# Tuning an antibody Fv against an Acinetobacter YjgF family protein

The target is a YjgF family translation initiation inhibitor from Acinetobacter: MKTTSTPRTSCLNILNPETLYNPQPFAYSHVVEVQNFRRILHIAGQGGETRDGELSAVFAEQVWQAFHNLESALHAVDATLQDVAVLRVLIVEHSVEKHTVLIEIMQQLWRNQAFPACTLIPVSGLALTTMLFEVEATAYTV

The starting Fv, numbered sequentially along each chain: VH: EVQLVESGGGLVQPGGSLRLSCAASGLTSKFYLESWVRQAPGKGLEWVSVFGINEPLDNADSVKGRFTISRDNSKNTLYLQMNSLRAEDTAVYYCARHDLGGDSAVWGQGTTVTVSS VL: DIQMTQSPSSLSASVGDRVTITCRASQSIDVFLNWYQQKPGKAPKLLIYAASKLQSGVPSRFSGSGSGTDFTLTISSLQPEDFAIYYCQELLGSGGIYTFGPGTKVDIK

Backbone model:
């Protein structure tokens, strides 16, 4: 078995098999192995709305705010983005330009650290008609 | 229209320091990446340092530990502090900006740094 | 890091010729690739973004194609103002690093 392994936290291990293309430039990992954890943290999908419920019409601003909201939810339970094992990303009217925005933001948030597993799902719409982006996460801590 | 103007280049001895500035005008977006890209005489383009949305991201290995990128948002100005300069740092230094979403790239005119004894 | 190569390193051509320049990435970058033109003493000018999309104000004789690892810039009928150096650049940005190809010089034959 040929794999590359990057320890990220005491319970998360990143595995990117050499038999698969390198996912790091696309800001995700193929496998996140979880062992010896005490808590599973399910973070509901986060949209781009601010604390006051305002939602920018600009996709990049919604993405940045959504990840900020995800980070706030994690901090409330003593976790960080580094504890996230898997993301699910929902994008209304997906495009190359929107994919670029997502990758650039995720690269900055994880800053060459081992990225979570991720599924990107193009969708026709989200809970509010003005929502363009949503991110759901599952995290694990000791 | 975004315009970028570099300044601060000049002649400096090896081991010296310079600070480059890149003043931006005509802002249209909050989310962009800004970088320093250099070009030695007769050579290709080489990225040097990148400033992300709200903090520095990375430096090229050839300048790591010697160069520091920073930004003053109140002055809409990007900086490159260059210390311990070497002859191989001689180049035209460009600042460049691209908005997230990939639909524009703006370059300044460049400022020349010459490191020579 | 993603490494970029270009071929040829230089070429000589006549006005009116069709010119083809290739760029190869060391791993798939999908369509996250830009092409630039640089004339002596000038900053690079963006020609093509997202591998194939023509930047506003760029003449239609320029076109780009490719995805994955192999990309092509084509000038359908070379003009006198097209003699320059052409660079590709990956925009995938692993850790904020955006790698340029080494450049292709297009000279008058």
């Amino acid at each position: 078995m040929k794999t590359t392994s990057t320890p990220r936290t005491s319970c998360l291990n990143i595995l990117n098999p050499e038999t698969l293309y390198n996912p790091q430039p696309f800001a995700y990992s193929h496998v996140v192995e979880v062992q010896n954890f005490r808590r599973i943290l399910h973070i509901a999908g986060q949209g781009g709305e601010t604390r006051d419920g305002e939602l920018s019409a600009v996709f990049a601003e919604q993405v940045w705010q959504a990840f900020h909201n995800l980070e706030s939810a994690l901090h409330a339970v003593d976790a960080t983005l580094q504890d996230v094992a898997v993301l699910r990303v929902l994008i209304v009217e997906h495009s190359v330009e929107k994919h670029t925005v997502l990758i650039e933001i995720m690269q900055q948030l994880w800053r060459n650290q081992a990225f979570p597993a991720c599924t990107l799902i193009p969708v026709s719409g989200l809970a509010l008609t003005t929502m363009l982006f949503e991110v759901e996460a599952t995290a694990y801590t000791v | 229209e975004v315009q970028l103007v570099e300044s601060g280049g000049g002649l400096v001895q090896p081991g010296g320091s310079l600070r480059l500035s890149c003043a931006a005008s005509g802002l249209t977006s909050k989310f962009y990446l800004e970088s320093w890209v250099r070009q030695a005489p007769g050579k290709g383009l080489e990225w040097v340092s990148v400033f992300g949305i709200n903090e520095p991201l990375d430096n090229a290995d050839s300048v790591k530990g010697r160069f520091t990128i920073s930004r003053d948002n109140s002055k809409n100005t990007l900086y490159l502090q260059m210390n311990s300069l070497r002859a191989e740092d001689t180049a035209v230094y460009y600042c460049a900006r691209h908005d997230l979403g990939g639909d524009s790239a703006v370059w300044g005119q460049g400022t020349t740094v010459t490191v020579s004894s | 890091d993603i490494q970029m190569t270009q071929s040829p390193s230089s070429l000589s051509a006549s006005v009116g010729d069709r010119v083809t320049i290739t760029c190869r990435a060391s791993q798939s970058i999908d369509v996250f690739l830009n092409w630039y033109q640089q004339k002596p003493g000038k900053a690079p000018k963006l020609l093509i973004y997202a591998a194939s999309k023509l930047q506003s104000g760029v003449p239609s004789r320029f076109s780009g194609s490719g995805s994955g690892t192999d990309f092509t810039l084509t000038i359908s009928s070379l003009q006198p103002e097209d003699f320059a150096i052409y660079y590709c650049q990956e925009l995938l940005g692993s850790g904020g690093i955006y790698t340029f190809g080494p450049g292709t010089k297009v000279d008058i034959k």

The structures here are modeled, so read every effect on binding as a prediction rather than a measurement.

## Step 1: light L91H

Light L91H on the binder: predicted binding goes up relative to the starting design. The leucine, in CDR-L3, only grazes E104 on a target helix, and the histidine brushes both E104 and T100. Nearby, the heavy G101 backbone gains a hydrogen bond to target E104, while heavy P56 loses its backbone bond to target R111.

A polar ring that can donate a hydrogen bond is plausibly a better neighbor for a carboxylate than leucine is. This variant becomes the template, the design that further substitutions build on.

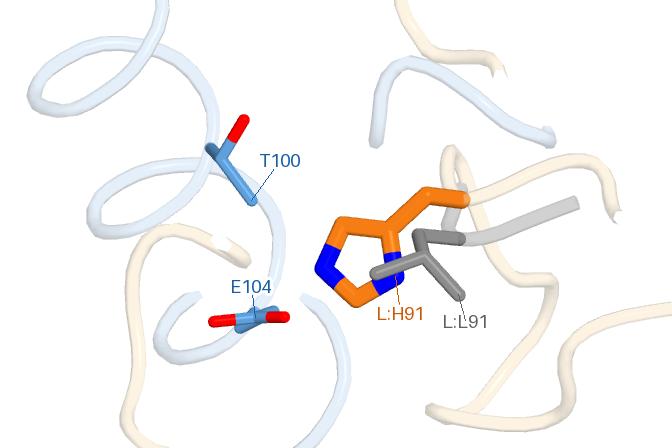
Light L91H beside target T100 and E104, with the old side chain gray, the new one orange and target residues blue. Only one of the repeated predictions is pictured each time, with dashes for its possible hydrogen bonds; the text counts only contacts that most of the models share.

## Step 2: heavy F31I + light G95R

If the binder is given heavy F31I + light G95R, it will likely bind about as well as the template. In CDR-H1, isoleucine covers the same target residues as phenylalanine: A60, E61 and W64. In CDR-L3, the glycine's backbone hydrogen bond to target N112 gives way to arginine packing against that residue.

Both positions seem to tolerate change, although opposing effects could be canceling. Neither substitution is kept.

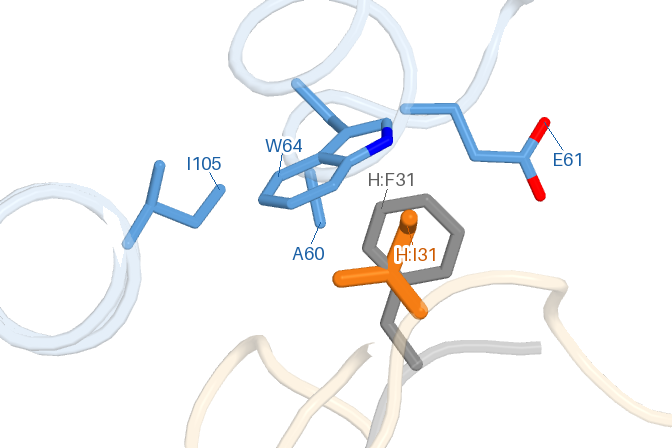
Heavy F31I with target A60, E61, W64 and I105.

## Step 3: light L92V + light G95L

Consider light L92V + light G95L, both in CDR-L3. Relative to the template, predicted affinity rises. Valine rests on target loop residues P25 and F26, just as leucine does. At light 95, the backbone bond to target N112 goes, and the new leucine lies against target R111. Heavy P56 recovers its bond to R111, and light Y49 engages target E97.

Leucine may bury surface that glycine leaves open, but this step cannot divide the credit. Both substitutions enter the template.

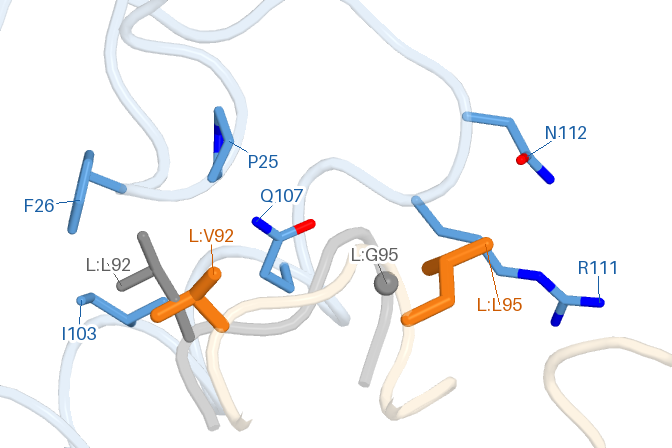
Light L92V + light G95L with target P25, F26, I103, Q107, R111 and N112.

## Step 4: heavy E55D + light H91E

The model suggests that heavy E55D + light H91E leaves affinity far lower than before. In the template, heavy E55 in CDR-H2 forms a salt bridge with target R111, and light H91 now hydrogen-bonds to target E104. The variant cannot be placed reliably on the target, so its contacts are unknown.

Aspartate may be too short to reach R111, and a glutamate facing E104 would be expected to repel it. Either could be responsible, and both are dropped.

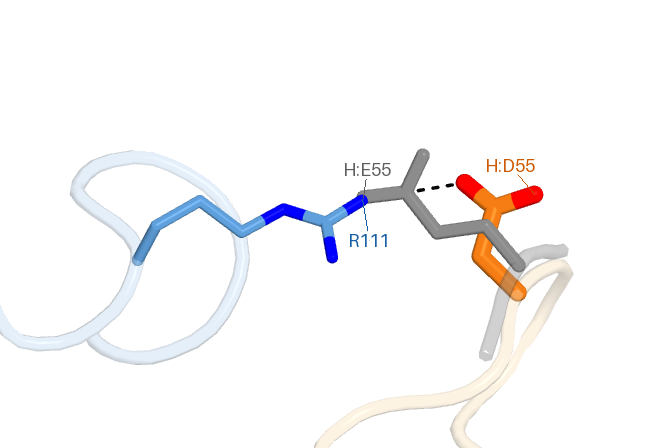
Heavy E55D with target R111.

## Step 5: heavy P56A

Heavy P56A in the binder, compared with the template, produces tighter predicted binding. The CDR-H2 proline makes a backbone hydrogen bond to target R111, which alanine hardly reaches. Elsewhere, heavy D103 comes to rest against target E97.

These contacts do not explain the gain, though removing proline's backbone constraint might let the loop settle more comfortably. The alanine is carried forward.

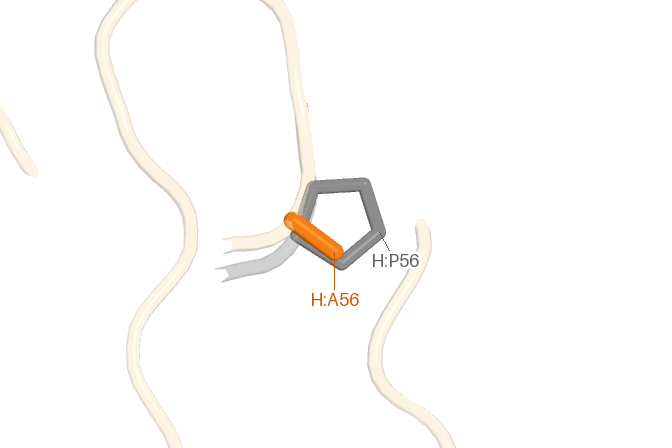
Heavy P56A, with no target residue close enough to be drawn.

## Step 6: heavy G52P + heavy G101S

Heavy G52P + heavy G101S on the binder: computed binding falls far below the template's. Heavy 52 in CDR-H2 is marginal either way, skimming target Q108 as glycine and also R111 as proline. In CDR-H3, heavy G101 has a backbone hydrogen bond to target E104, whereas serine sits against target E97 instead. Light Y98 picks up a bond to E104, but light Y49 loses its bond to E97.

Glycine permits backbone angles that other residues resist, so either loop may be strained. Both glycines stay.

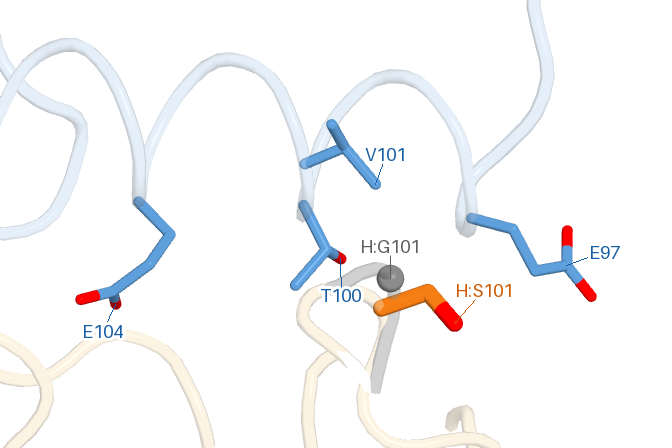
Heavy G101S with target E97, T100, V101 and E104.

## Step 7: heavy I53F

If the binder is given heavy I53F, it will likely bind the target better. This CDR-H2 isoleucine packs against target W64 and makes a backbone hydrogen bond to Q108. Phenylalanine gives up that bond but spans W64, I105 and Q108. Heavy E55 now hydrogen-bonds to target Q108, and light L95 settles against E104 and Q108, while heavy L57 leaves Q108.

In this background, the ring probably helps by covering more of a largely hydrophobic patch between helices. It joins the template.

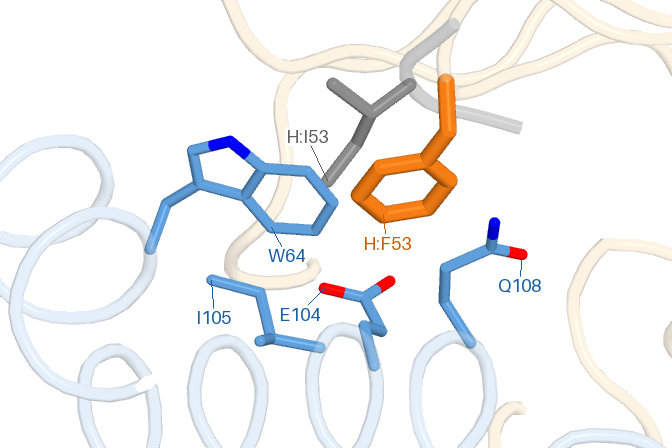
Heavy I53F with target W64, E104, I105 and Q108.

## Step 8: heavy F53L + heavy L100R

Consider heavy F53L + heavy L100R. Relative to the template, predicted affinity drops sharply. Heavy F53 covers target W64, I105 and Q108, and heavy L100 in CDR-H3 lies on target E104 and I105. No trustworthy bound arrangement emerges for the variant.

Arginine might look like a partner for E104, but it would also put a bulky, charged group beside I105. That seems the likelier culprit, since heavy 53 already accommodates isoleucine, but the two are not tested separately. The template is unchanged.

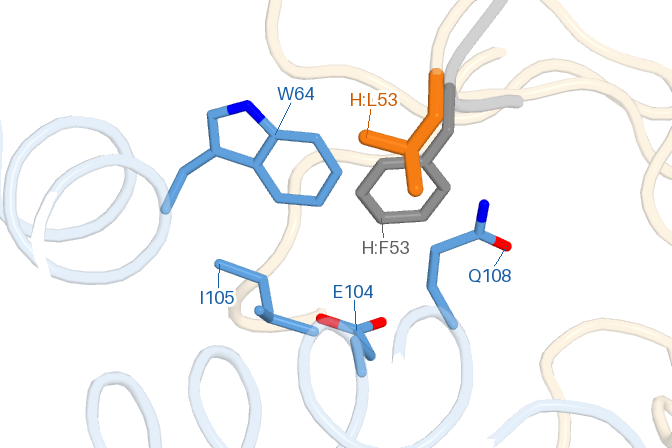
Heavy F53L, with the variant laid onto the earlier design's pose, beside target W64, E104, I105 and Q108.

## Step 9: heavy L33K + light I29F + light D30I

The model suggests that heavy L33K + light I29F + light D30I leaves affinity much lower than before. In CDR-H1, lysine turns a glancing contact with target E104 into a salt bridge. In CDR-L1, light I29 grazes target F26 and light D30 packs against it, but neither replacement keeps a consistent contact. Hydrogen bonds from heavy H98 to target E104 and from light Q27 to target N22 also disappear.

A new salt bridge is no guarantee of improvement. Here it may displace an existing partner of E104 while CDR-L1 loosens its hold. All three are discarded.

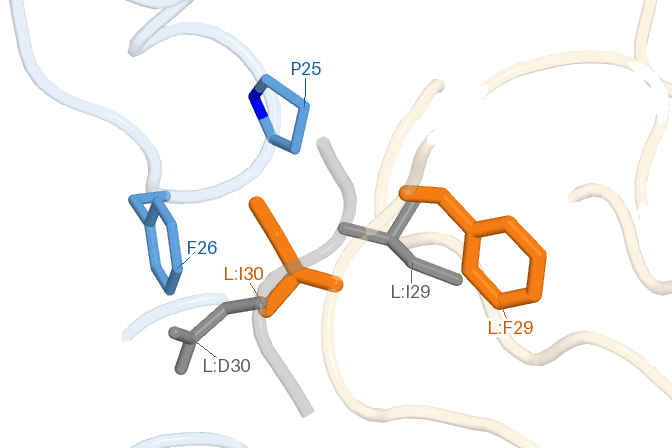
Light I29F + light D30I with target P25 and F26.

## Step 10: heavy G102W + light G93D + light Y98H

Heavy G102W + light G93D + light Y98H in the binder, compared with the template, produces far looser predicted binding. The original CDR3 residues are all at the fringe of contact: heavy G102 with target T100, light G93 with P25 and Q107, and light Y98 with E104.

The variant's pose shifts. Neither tryptophan nor histidine finds a lasting contact, and the aspartate hydrogen-bonds to target H75 while sitting near the like charge of E71. The glycines may occupy spaces too tight for larger residues. Nothing is kept.

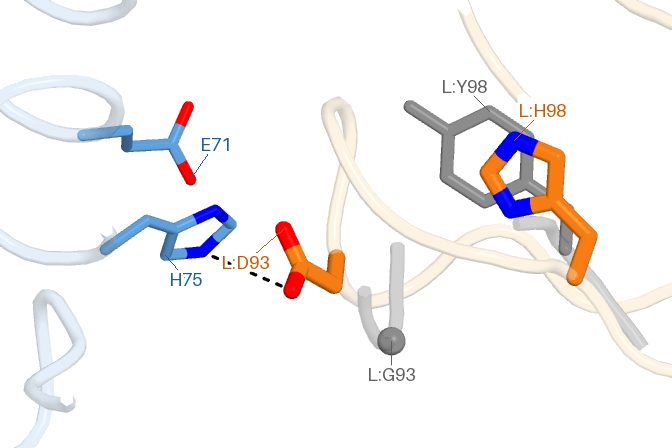
Light G93D + light Y98H, with the old binder laid onto the new pose, beside target E71 and H75.

## Step 11: light V92L

Light V92L on the binder: predicted binding goes down against the template. Both residues pack on target P25 and F26. Heavy L57 gains a backbone bond to target R111, and heavy H98 loses its bond to E104.

This reversal isolates half of step 3 and supports valine, which stays. The local contacts do not show why, but the shorter side chain may seat the loop better.

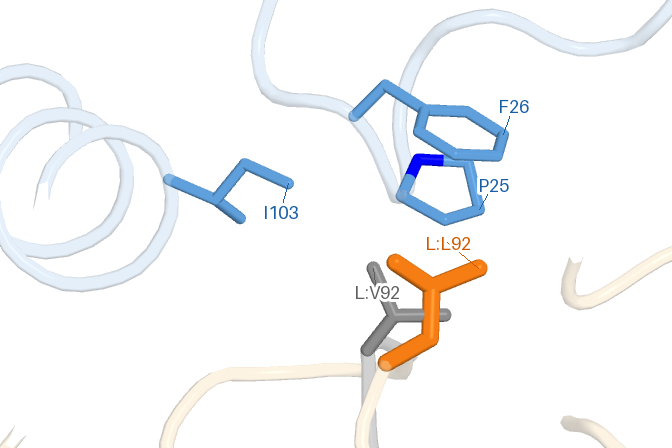
Light V92L with target P25, F26 and I103.

## Step 12: light S94P

If the binder is given light S94P, it will likely bind much as the template does. The CDR-L3 serine has no stable target contact, and proline only brushes Q107. Heavy L57 gains a backbone bond to target R111, while heavy F53 slips off I105.

This peripheral position appears to accept proline without clear benefit, so the template keeps serine at this step.

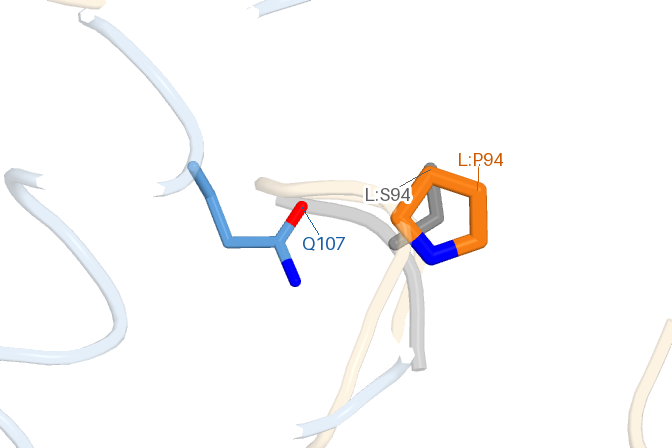
Light S94P with target Q107.

## Step 13: heavy L33Y + heavy F53I + light S94P

Consider heavy L33Y + heavy F53I + light S94P. Relative to the template, predicted affinity rises. Tyrosine, like leucine, only skims target E104, and proline grazes target Q107 and Q113. Isoleucine gives up target I105 but keeps W64 and Q108, restoring the backbone bond to Q108.

Its neighbors move in too: heavy N54 packs on W64 and hydrogen-bonds to Q108, and heavy L57 returns to Q108. That may outweigh the lost bonds from heavy E55 to Q108 and heavy H98 to E104.

Proline alone is neutral and phenylalanine wins in step 7, so the best residue at heavy 53 may depend on its surroundings. The three are carried forward together.

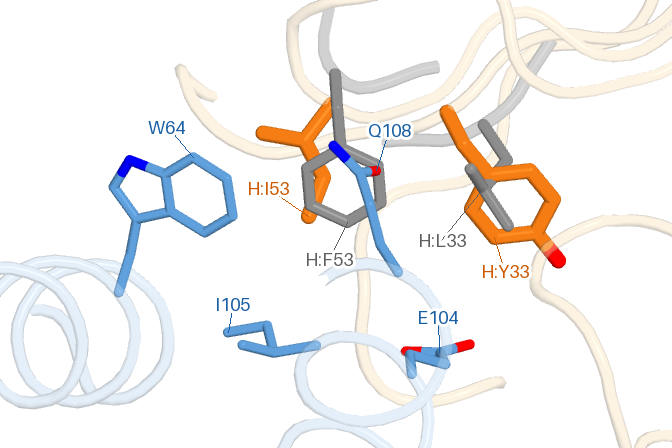
Heavy F53I + heavy L33Y with target W64, E104, I105 and Q108.

## Step 14: light D30V + light A50S

The model suggests that light D30V + light A50S leaves affinity lower than before. Valine in CDR-L1 keeps the contact with target F26, and serine in CDR-L2 keeps the one with target V96. Despite some new packing elsewhere, light Q27 loses its bond to target N22, heavy N54 leaves W64, and light L95 leaves Q108.

A hydroxyl may suit hydrophobic V96 less well than alanine's methyl, but the cause is not isolated. Neither substitution is adopted.

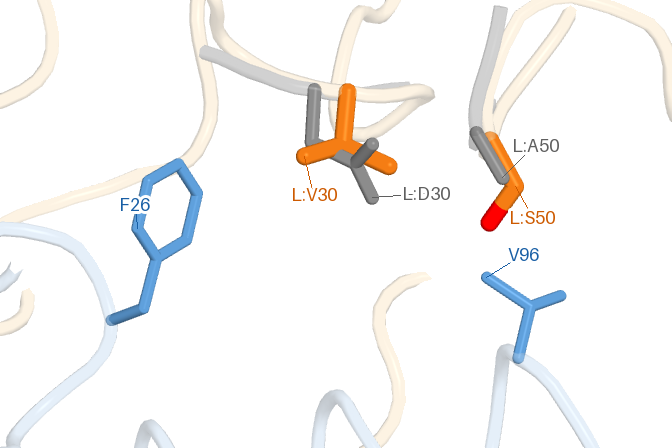
Light A50S + light D30V with target F26 and V96.

## The best design and what the target wants

The step 13 design is the best overall, with a confidently modeled interface and far better predicted binding than the start. It carries heavy L33Y + P56A and light L91H + L92V + S94P + G95L.

Its sequence: VH: EVQLVESGGGLVQPGGSLRLSCAASGLTSKFYYESWVRQAPGKGLEWVSVFGINEALDNADSVKGRFTISRDNSKNTLYLQMNSLRAEDTAVYYCARHDLGGDSAVWGQGTTVTVSS VL: DIQMTQSPSSLSASVGDRVTITCRASQSIDVFLNWYQQKPGKAPKLLIYAASKLQSGVPSRFSGSGSGTDFTLTISSLQPEDFAIYYCQEHVGPLGIYTFGPGTKVDIK

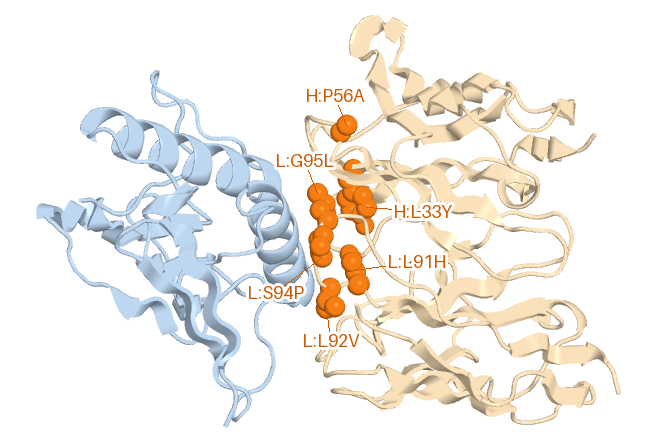
The whole final complex, target pale blue and binder pale orange, with side chains that differ from the start as orange spheres.

The predictions favor hydrophobic cover on the target's helices: heavy F31 and isoleucine or phenylalanine at heavy 53 on W64, heavy L100 across A60, V101, E104 and I105, and light L95 along E104 and Q108. On the target's P25 and F26, they prefer a compact valine at light 92, with light D30 and F32 also against F26.

The favored polar partners are neutral hydrogen-bond donors for target E104, namely light H91 and the heavy G101 backbone. The best model also pairs heavy E55 with target R111, light Y49 and K53 with E97, heavy N54 with Q108, and light Q27 with N22. Alanine is preferred to proline at heavy 56.

The predictions argue against new charges around target E104, whether acidic or basic, against replacing the glycines at heavy 52, 101 and 102 or light 93, and against hydrophobic replacements for light D30. All of these warnings come from combined substitutions, so they are less certain for any one position.